# A nanobody against an Spx/MgsR family regulator

The nanobody covers a surface formed by the target's N-terminal strand, a helix end with its adjoining loop, and the acidic C-terminal helix. The target is a gammaproteobacterial Spx/MgsR family RNA polymerase-binding regulatory protein.

Target: MLNEDRIHLHVYGIRNCDSCRAALKWLQMRNVPHTFHDFRAEGIAPELLKNWLLSPHAAGLVNRRSTTWRQLSAEEKQAAEDNPLELLPAHPTLIKRPVITNGANILDIGFSPSHLEDYI

Starting nanobody: QVQLVESGGGLVQAGGSLRLSCAASGSISNINSMGWYRQAPGKQRELVATIFSDGRLRYADSVKGRFTISRDNAKNTVYLQMNSLKPEDTAVYYCRHLIWEEGELIQYWGQGTQVTVSS

In silico complex, binder last:
């Protein structure tokens, strides 16, 4: 039975976001292996987003305080509530950032050193 | 390859004490941290306590003042002294070692030991 696994964190967000930069610096200072994924440069793989939306963290993924959210039509806002899998790839800046994962598991949405210290 | 074996679990009445031990087999050369986690039925696994290689300690708020993590300086063995146990402490307790191996950070888990605290 396998009782080990490699730690490699994935940080999803936008390169110029203050919270993303803080998360990356925190991981670098602790020598935690990690990779940064820029939503604007890479988009978001649909399968990844589907897994996030099926997770316990799904309710926390959409940033309804963003400029992007405010610019959505009423129909688009309703679509984000009804079927976020179709809307979010077109508007990745609606996703709260950073999303920090280990494998398929979301460890944090936003950057909380106290939450990450439970794992690292 | 590292294998972790927990011991010391069991049934105890509320207010009682237990001492968990985690023995490591295999070669460990660059440990980052050693710790204890627990999982109650229907809940996610949560941190209980960690001791880092630099000596820092971290405890979950729910166990501070009641639980003490320690290590044997001569061995890569970690202990958890659990005092003033409550029914809410009932869970499977898992030992974890976080180790640097060939430039990679690897976590190892034990099989778990049951702790049951009766009222």
């Amino acid at each position: 039975m396998l009782n080990e696994d490699r730690i490699h964190l994935h940080v999803y967000g936008i390169r110029n976001c203050d919270s993303c930069r803080a998360a990356l610096k925190w991981l670098q200072m602790r020598n935690v292996p990690h990779t940064f994924h820029d939503f604007r440069a890479e988009g978001i793989a649909p399968e990844l987003l589907k897994n996030w939306l099926l997770s316990p963290h799904a309710a926390g993924l959409v940033n309804r305080r963003s400029t992007t959210w405010r610019q959505l039509s009423a129909e688009e806002k309703q679509a984000a509530e009804d079927n976020p899998l179709e809307l979010l790839p077109a508007h990745p800046t609606l996703i709260k950032r950073p999303v920090i994962t280990n494998g398929a598991n979301i460890l944090d949405i936003g950057f909380s050193p106290s939450h990450l210290e439970d794992y690292i | 390859q590292v294998q972790l074996v927990e011991s010391g679990g069991g049934l105890v009445q509320a207010g009682g004490s237990l001492r968990l031990s985690c023995a490591a087999s295999g070669s460990i050369s660059n440990i980052n941290s050693m710790g204890w986690y627990r999982q109650a039925p229907g809940k996610q696994r949560e941190l209980v306590a960690t001791i880092f290689s630099d000596g820092r300690l971290r405890y979950a708020d729910s166990v501070k003042g009641r639980f003490t993590i320690s290590r044997d300086n001569a061995k890569n063995t970690v202990y958890l002294q659990m005092n003033s146990l409550k029914p809410e402490d009932t869970a499977v307790y898992y030992c974890r070692h976080l180790i640097w191996e060939e430039g990679e950070l690897i976590q190892y888990w034990g099989q778990g030991t049951q702790v049951t605290v009766s009222s």

All structures and binding effects here are computed, not measured. Numbering runs sequentially along each chain, without an antibody scheme, and residues are the nanobody's unless marked as the target's. We compare each candidate with the reference, the best design so far.

## 1. Positions 104 and 105

Would Glu104→Trp with Leu105→Tyr leave binding unaffected? No, predicted binding drops sharply. In the reference, CDR3's Glu104 forms a salt bridge with target Arg6, while Leu105 rests against target Ile7 and Pro33. The candidate cannot be placed reliably; lost charge or aromatic bulk may be responsible.

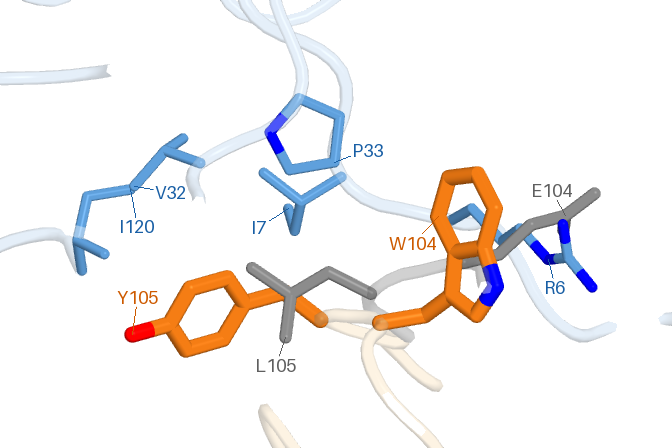
Leu105→Tyr and Glu104→Trp near target Arg6, Ile7 and Pro33, with old side chains gray, new ones orange and target residues blue. Throughout, dashed lines are the polar contacts of just the one model drawn; some don't hold up in repeat predictions, and the text doesn't count them.

## 2. Positions 58 and 105

Do Arg58→Met and Leu105→Ile raise binding, lower it or neither? They lower predicted binding greatly, leaving no trustworthy placement. CDR2's Arg58 forms salt bridges with target Glu117 and Asp118, which neutral methionine cannot do. Isoleucine's different branching may also fit poorly.

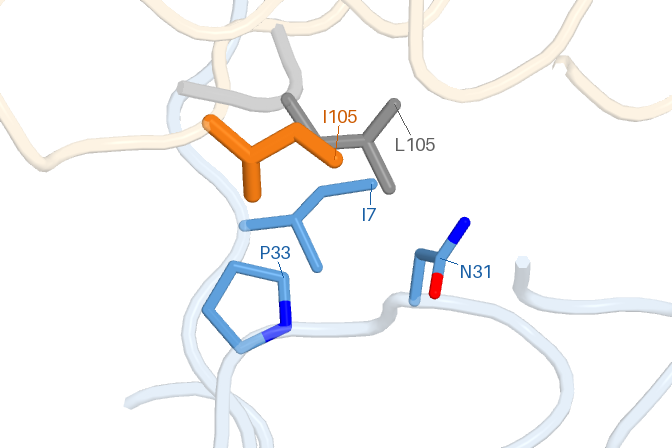
Leu105→Ile beside target Ile7, Asn31 and Pro33.

## 3. Positions 107 and 108

If we make Gln107→His and Tyr108→Asn, do we lose affinity? Yes, predicted affinity falls steeply. In CDR3, Gln107 hydrogen-bonds to target Asp5, and Tyr108 lies against target Glu4. The shorter replacements may cover this strand less well, though their positions are uncertain.

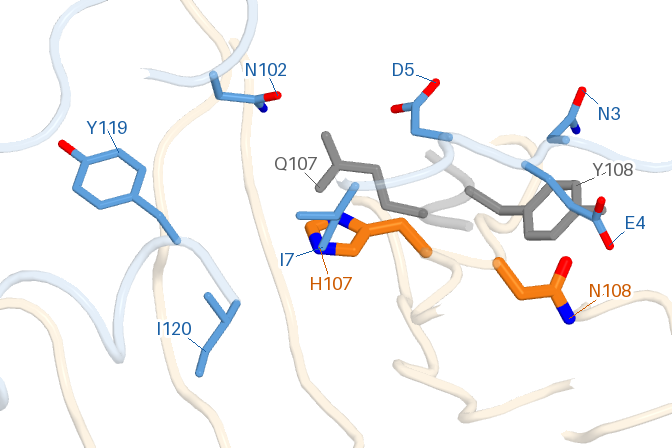
Gln107→His and Tyr108→Asn near target Glu4, Asp5 and Ile7.

## 4. Positions 96 and 107

Will the candidate with Arg96→Val and Gln107→Lys bind worse? Yes, far worse in the prediction, with no settled arrangement. CDR3's Arg96 donates a hydrogen bond to the backbone of target Tyr119, which valine's side chain cannot supply. Lysine might suit target Asp5, but we cannot judge it separately.

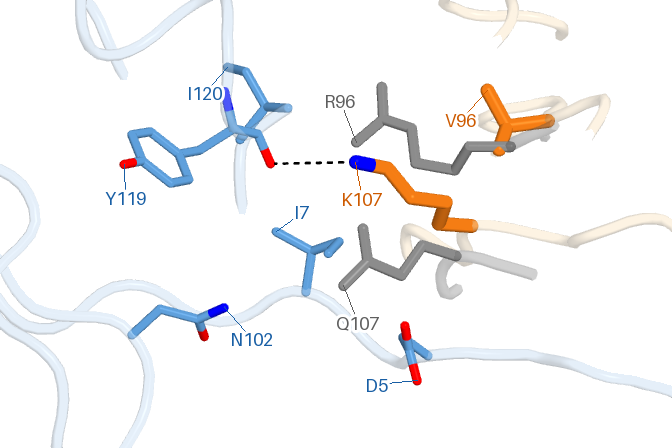
Gln107→Lys and Arg96→Val near target Asp5 and Tyr119.

## 5. Positions 56 and 96

Do Arg56→Thr and Arg96→Tyr cost us anything? Yes, much of the predicted binding, and the placement becomes unreliable. Threonine removes a CDR2 positive charge close to target Arg30, seemingly a relief. Losing Arg96's hydrogen bond may outweigh that.

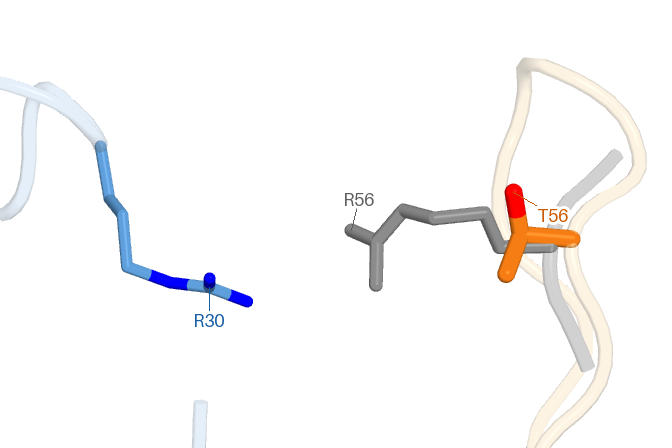
Arg56→Thr near target Arg30, with the candidate laid onto the reference pose.

## 6. Positions 32 and 107

Is binding indifferent to Asn32→Gln with Gln107→Arg? No, predicted binding rises, and this becomes the reference. Arg107 keeps glutamine's backbone hydrogen bond with target Asp5 and its packing on target Asp5 and Ile7. It adds a salt bridge to that aspartate and reaches target Tyr119, so a long, positive side chain plausibly suits this spot.

In CDR1, Asn32 has no steady contact, and Gln32 only grazes target Arg30 and Asn31. Elsewhere, Phe52 now meets target Glu117, Arg58 loses its salt bridge to that glutamate, and Arg96 bonds to the backbone of target Ile120. The contacts point toward Arg107, but neither substitution is tested alone.

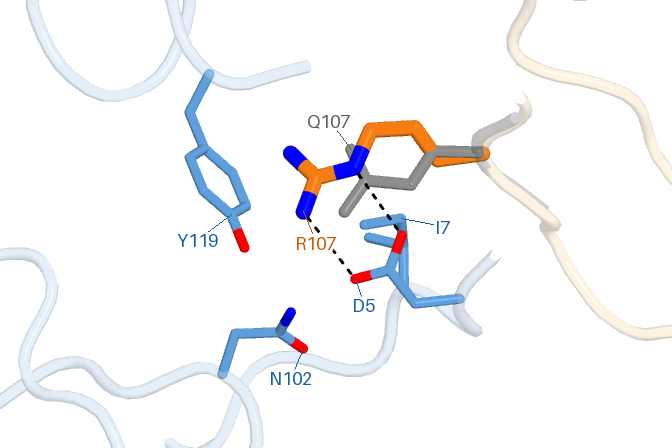
Gln107→Arg among target Asp5, Ile7 and Tyr119.

## 7. Positions 104 and 108

How should we classify binding after Glu104→Asp and Tyr108→Phe? As decreased, by prediction. Glu104 only rests against target Arg6 in this reference, whereas Asp104 adds a salt bridge. Phe108 loses the hydroxyl but still lies against target Glu4. These contacts do not explain the decline.

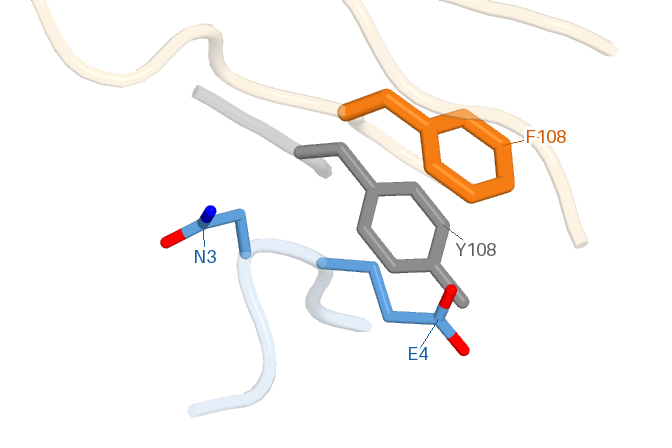
Tyr108→Phe beside target Asn3 and Glu4.

## 8. Positions 98 and 105

With Leu98→Phe and Leu105→Ala, do we give up affinity? Yes, expected affinity falls a long way, and no dependable complex emerges. CDR3's Leu98 touches target Ile120, where phenylalanine may crowd. Alanine probably leaves target Ile7 and Pro33 less covered than leucine does.

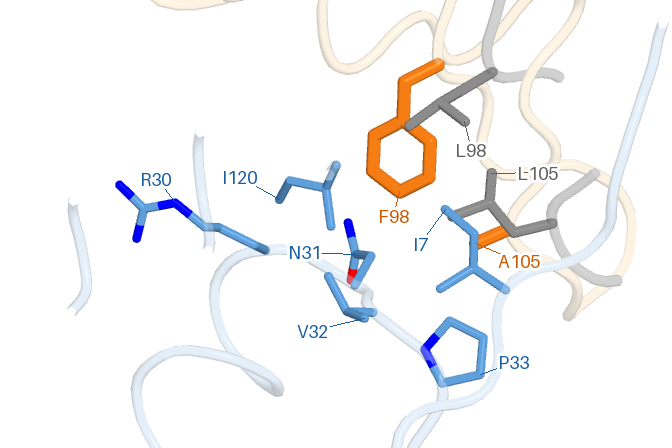
Leu105→Ala and Leu98→Phe near target Ile7, Pro33 and Ile120.

## 9. Positions 58 and 104

Will Arg58→Tyr with Glu104→Tyr make a weaker binder? Yes, a much weaker one is predicted, with uncertain placement. Tyrosine cannot reproduce Arg58's salt bridge to target Asp118, and a ring may fit against target Arg6 less easily than Glu104 does.

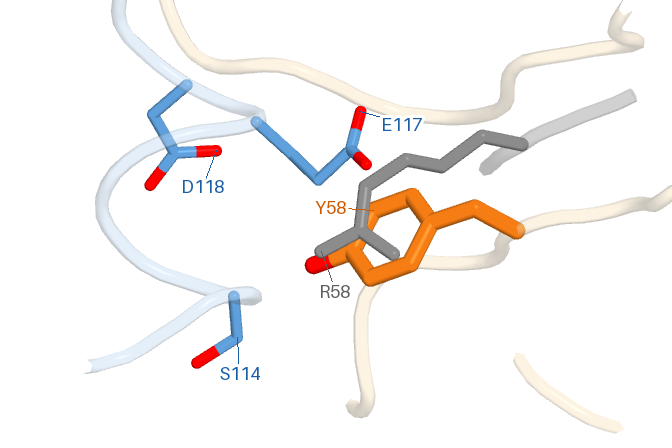
Arg58→Tyr beside target Ser114, Glu117 and Asp118.

## 10. Positions 32 and 96

Is there a price for Gln32→Glu and Arg96→Phe? Yes, a large loss of computed binding. Gln32's light touch on target Arg30 and Asn31 disappears, as does Arg96's bond to the backbone of target Ile120; neither replacement makes steady contact. Arg107 gains a bond to the backbone of target Tyr119, but Arg56 loses a salt bridge with target Glu117. Making the binder more negative may be unfavorable beside this acidic helix.

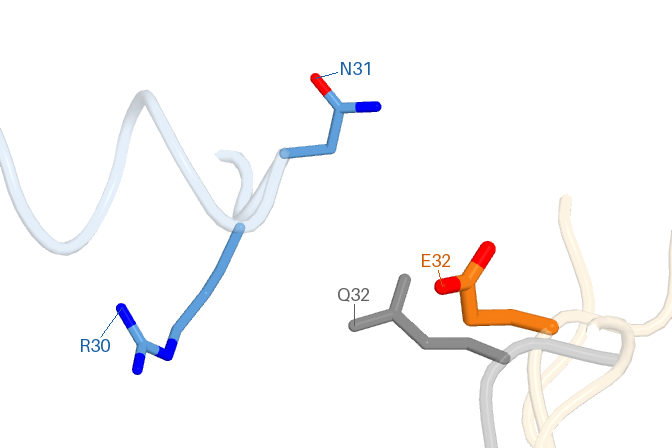
Gln32→Glu near target Arg30 and Asn31.

## 11. Positions 33 and 58

Would binding stay the same with Ser33→Asn and Arg58→Gly? No, modelled binding drops heavily, without a credible pose. CDR1's Ser33 only brushes target Ile120. Glycine seems the likelier cause, since it removes the side chain that engages target Ser114, Glu117 and Asp118.

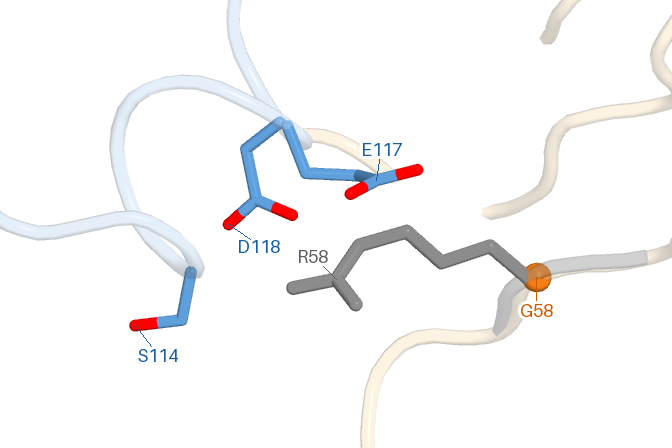
Arg58→Gly near target Ser114, Glu117 and Asp118, with the candidate laid onto the reference pose.

## 12. Positions 33 and 54

Do Ser33→Thr and Asp54→Ser move binding up, down or nowhere? Far down in the prediction, and the placement is unresolved. Ser33 scarcely reaches target Ile120, and CDR2's Asp54 has no steady target partner, so the contacts leave this loss unexplained.

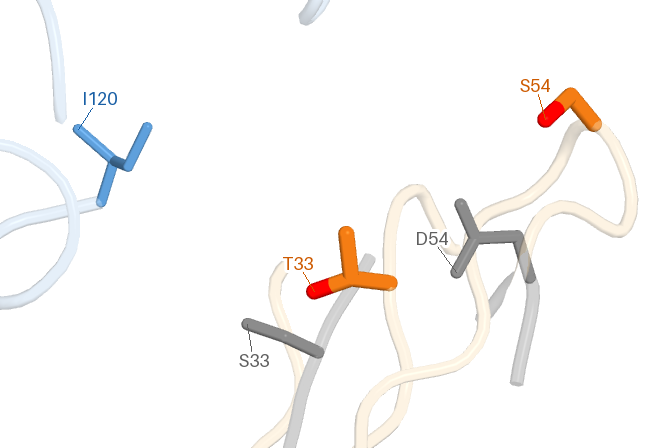
Ser33→Thr and Asp54→Ser with target Ile120.

## 13. Positions 52 and 108

If we introduce Phe52→Lys and Tyr108→His, do we lose affinity? No, we gain predicted affinity, and both carry forward into the new reference. In CDR2, Phe52's packing against target Glu117 gives way to a hydrogen bond from Lys52 to the backbone of target Ile120. His108 keeps tyrosine's contact with target Glu4 and adds a hydrogen bond to it.

Both offer donors to an oxygen-rich surface, which may explain the gain, though we cannot divide the credit. Meanwhile, Ile106 gains contact with target Glu4, Glu101 comes near that like charge, and Arg107 loses its packing against target Asp5.

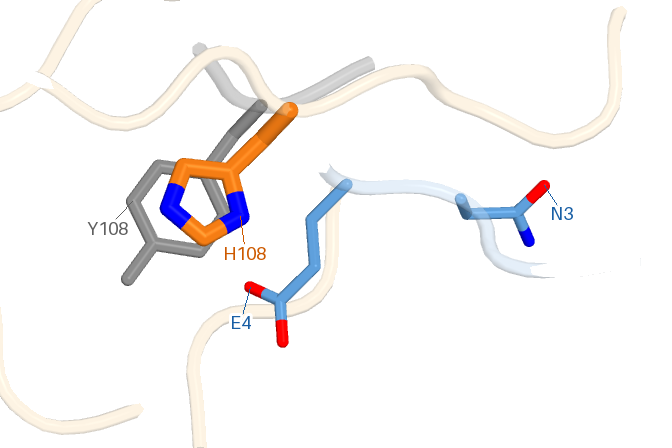
Tyr108→His beside target Asn3 and Glu4.

## 14. Positions 105 and 107

Is the candidate with Leu105→Tyr and Arg107→Asn going to bind worse? Yes, far worse as modelled, with no reliable geometry. Asparagine cannot keep the salt bridge to target Asp5 and probably falls short of target Tyr119. Tyrosine may be too large for leucine's place against target Ile7 and Pro33.

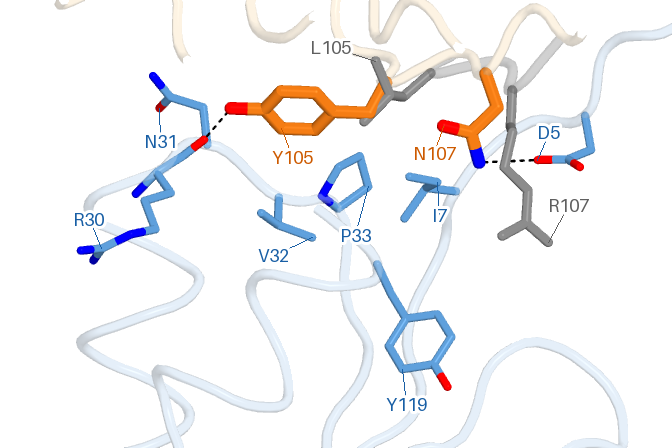
Leu105→Tyr and Arg107→Asn near target Asp5, Ile7, Pro33 and Tyr119.

## 15. Positions 98 and 106

Do Leu98→Pro and Ile106→Leu cost us binding? Yes, the predicted loss is large and the complex ill defined. Leu98 contacts target Ile120, while Ile106 lies across target Glu4 and Arg6. Proline may distort CDR3, and leucine favors a strand shape less than isoleucine does.

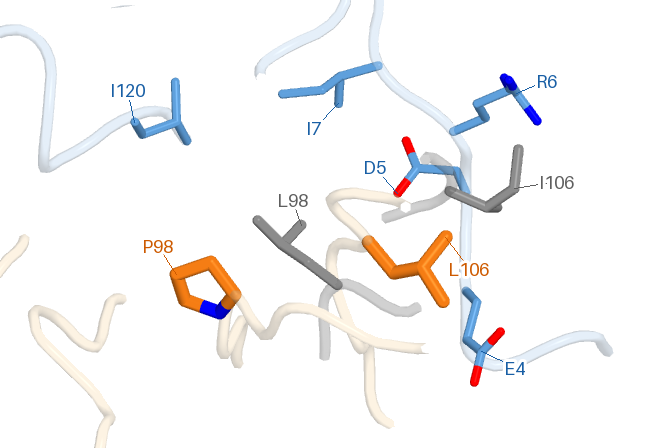
Ile106→Leu and Leu98→Pro near target Glu4, Arg6 and Ile120.

## 16. Positions 33 and 105

Is it true that Ser33→Ala and Leu105→Lys leave binding untouched? No, expected binding plunges, and the nanobody finds no convincing position. Alanine removes a hydroxyl at the margin near target Ile120. Lysine brings charge to the nonpolar target Ile7 and Pro33, plausibly the greater problem.

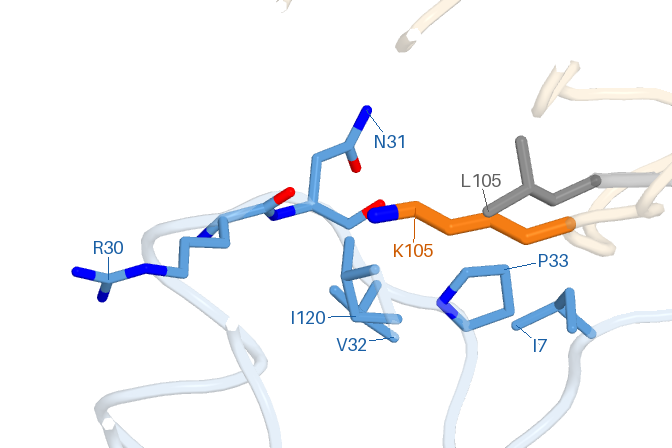
Leu105→Lys near target Ile7 and Pro33, with the candidate laid onto the reference pose.

## 17. Positions 58 and 105

Is binding increased, decreased or unchanged by Arg58→Asn and Leu105→Met? Predicted binding is decreased. Flexible, nonpolar Met105 preserves leucine's backbone bond with target Ile7 and its packing on target Ile7 and Pro33. Asn58 merely skims target Glu117 and Asp118, giving up arginine's salt bridge and its bond to target Ser114, which may explain the decline. Lys52 also loses its bond to target Ile120, while Arg107 regains packing against target Asp5.

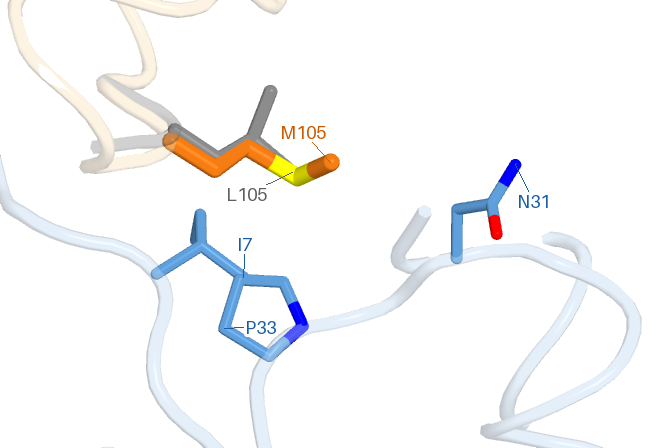
Leu105→Met beside target Ile7, Asn31 and Pro33.

## What this target wants

The best design is candidate 13, carrying Asn32→Gln, Phe52→Lys, Gln107→Arg and Tyr108→His. It is predicted to bind far better than the start, with moderate confidence in its modelled interface.

Final nanobody: QVQLVESGGGLVQAGGSLRLSCAASGSISNIQSMGWYRQAPGKQRELVATIKSDGRLRYADSVKGRFTISRDNAKNTVYLQMNSLKPEDTAVYYCRHLIWEEGELIRHWGQGTQVTVSS

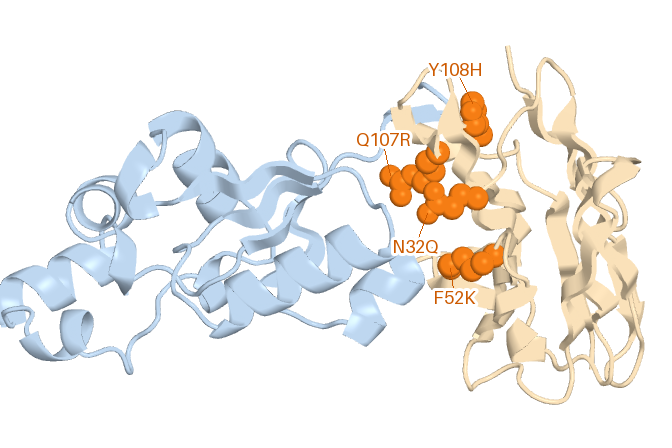
The final complex, with the target pale blue, the nanobody pale orange and side chains that differ from the start as orange spheres.

The predictions favor a binder that pairs with the target's N-terminal segment, backbone to backbone: residues 105, 107 and 109 bond to target Ile7, Asp5 and Asn3, respectively. Along this stretch they favor nonpolar leucine at 105, isoleucine at 106, long, positive arginine at 107, and a hydrogen-bonding ring such as histidine at 108. Leu98 and Trp100 add nonpolar cover over target Ile120 and Pro33.

At the target's acidic C-terminal end, they favor positive hydrogen-bond donors: Arg58 for target Ser114 and Asp118, and Arg96 and Lys52 for the backbone of target Tyr119 and Ile120. Framework Tyr37 and Leu47, never varied, also contact target Asp118.

They disfavor replacing Arg58 or Arg96, disturbing Leu98 or Ser33, and putting aromatic, tiny, charged or β-branched side chains at 105. Because every substitution comes with a partner, each of these preferences remains an inference.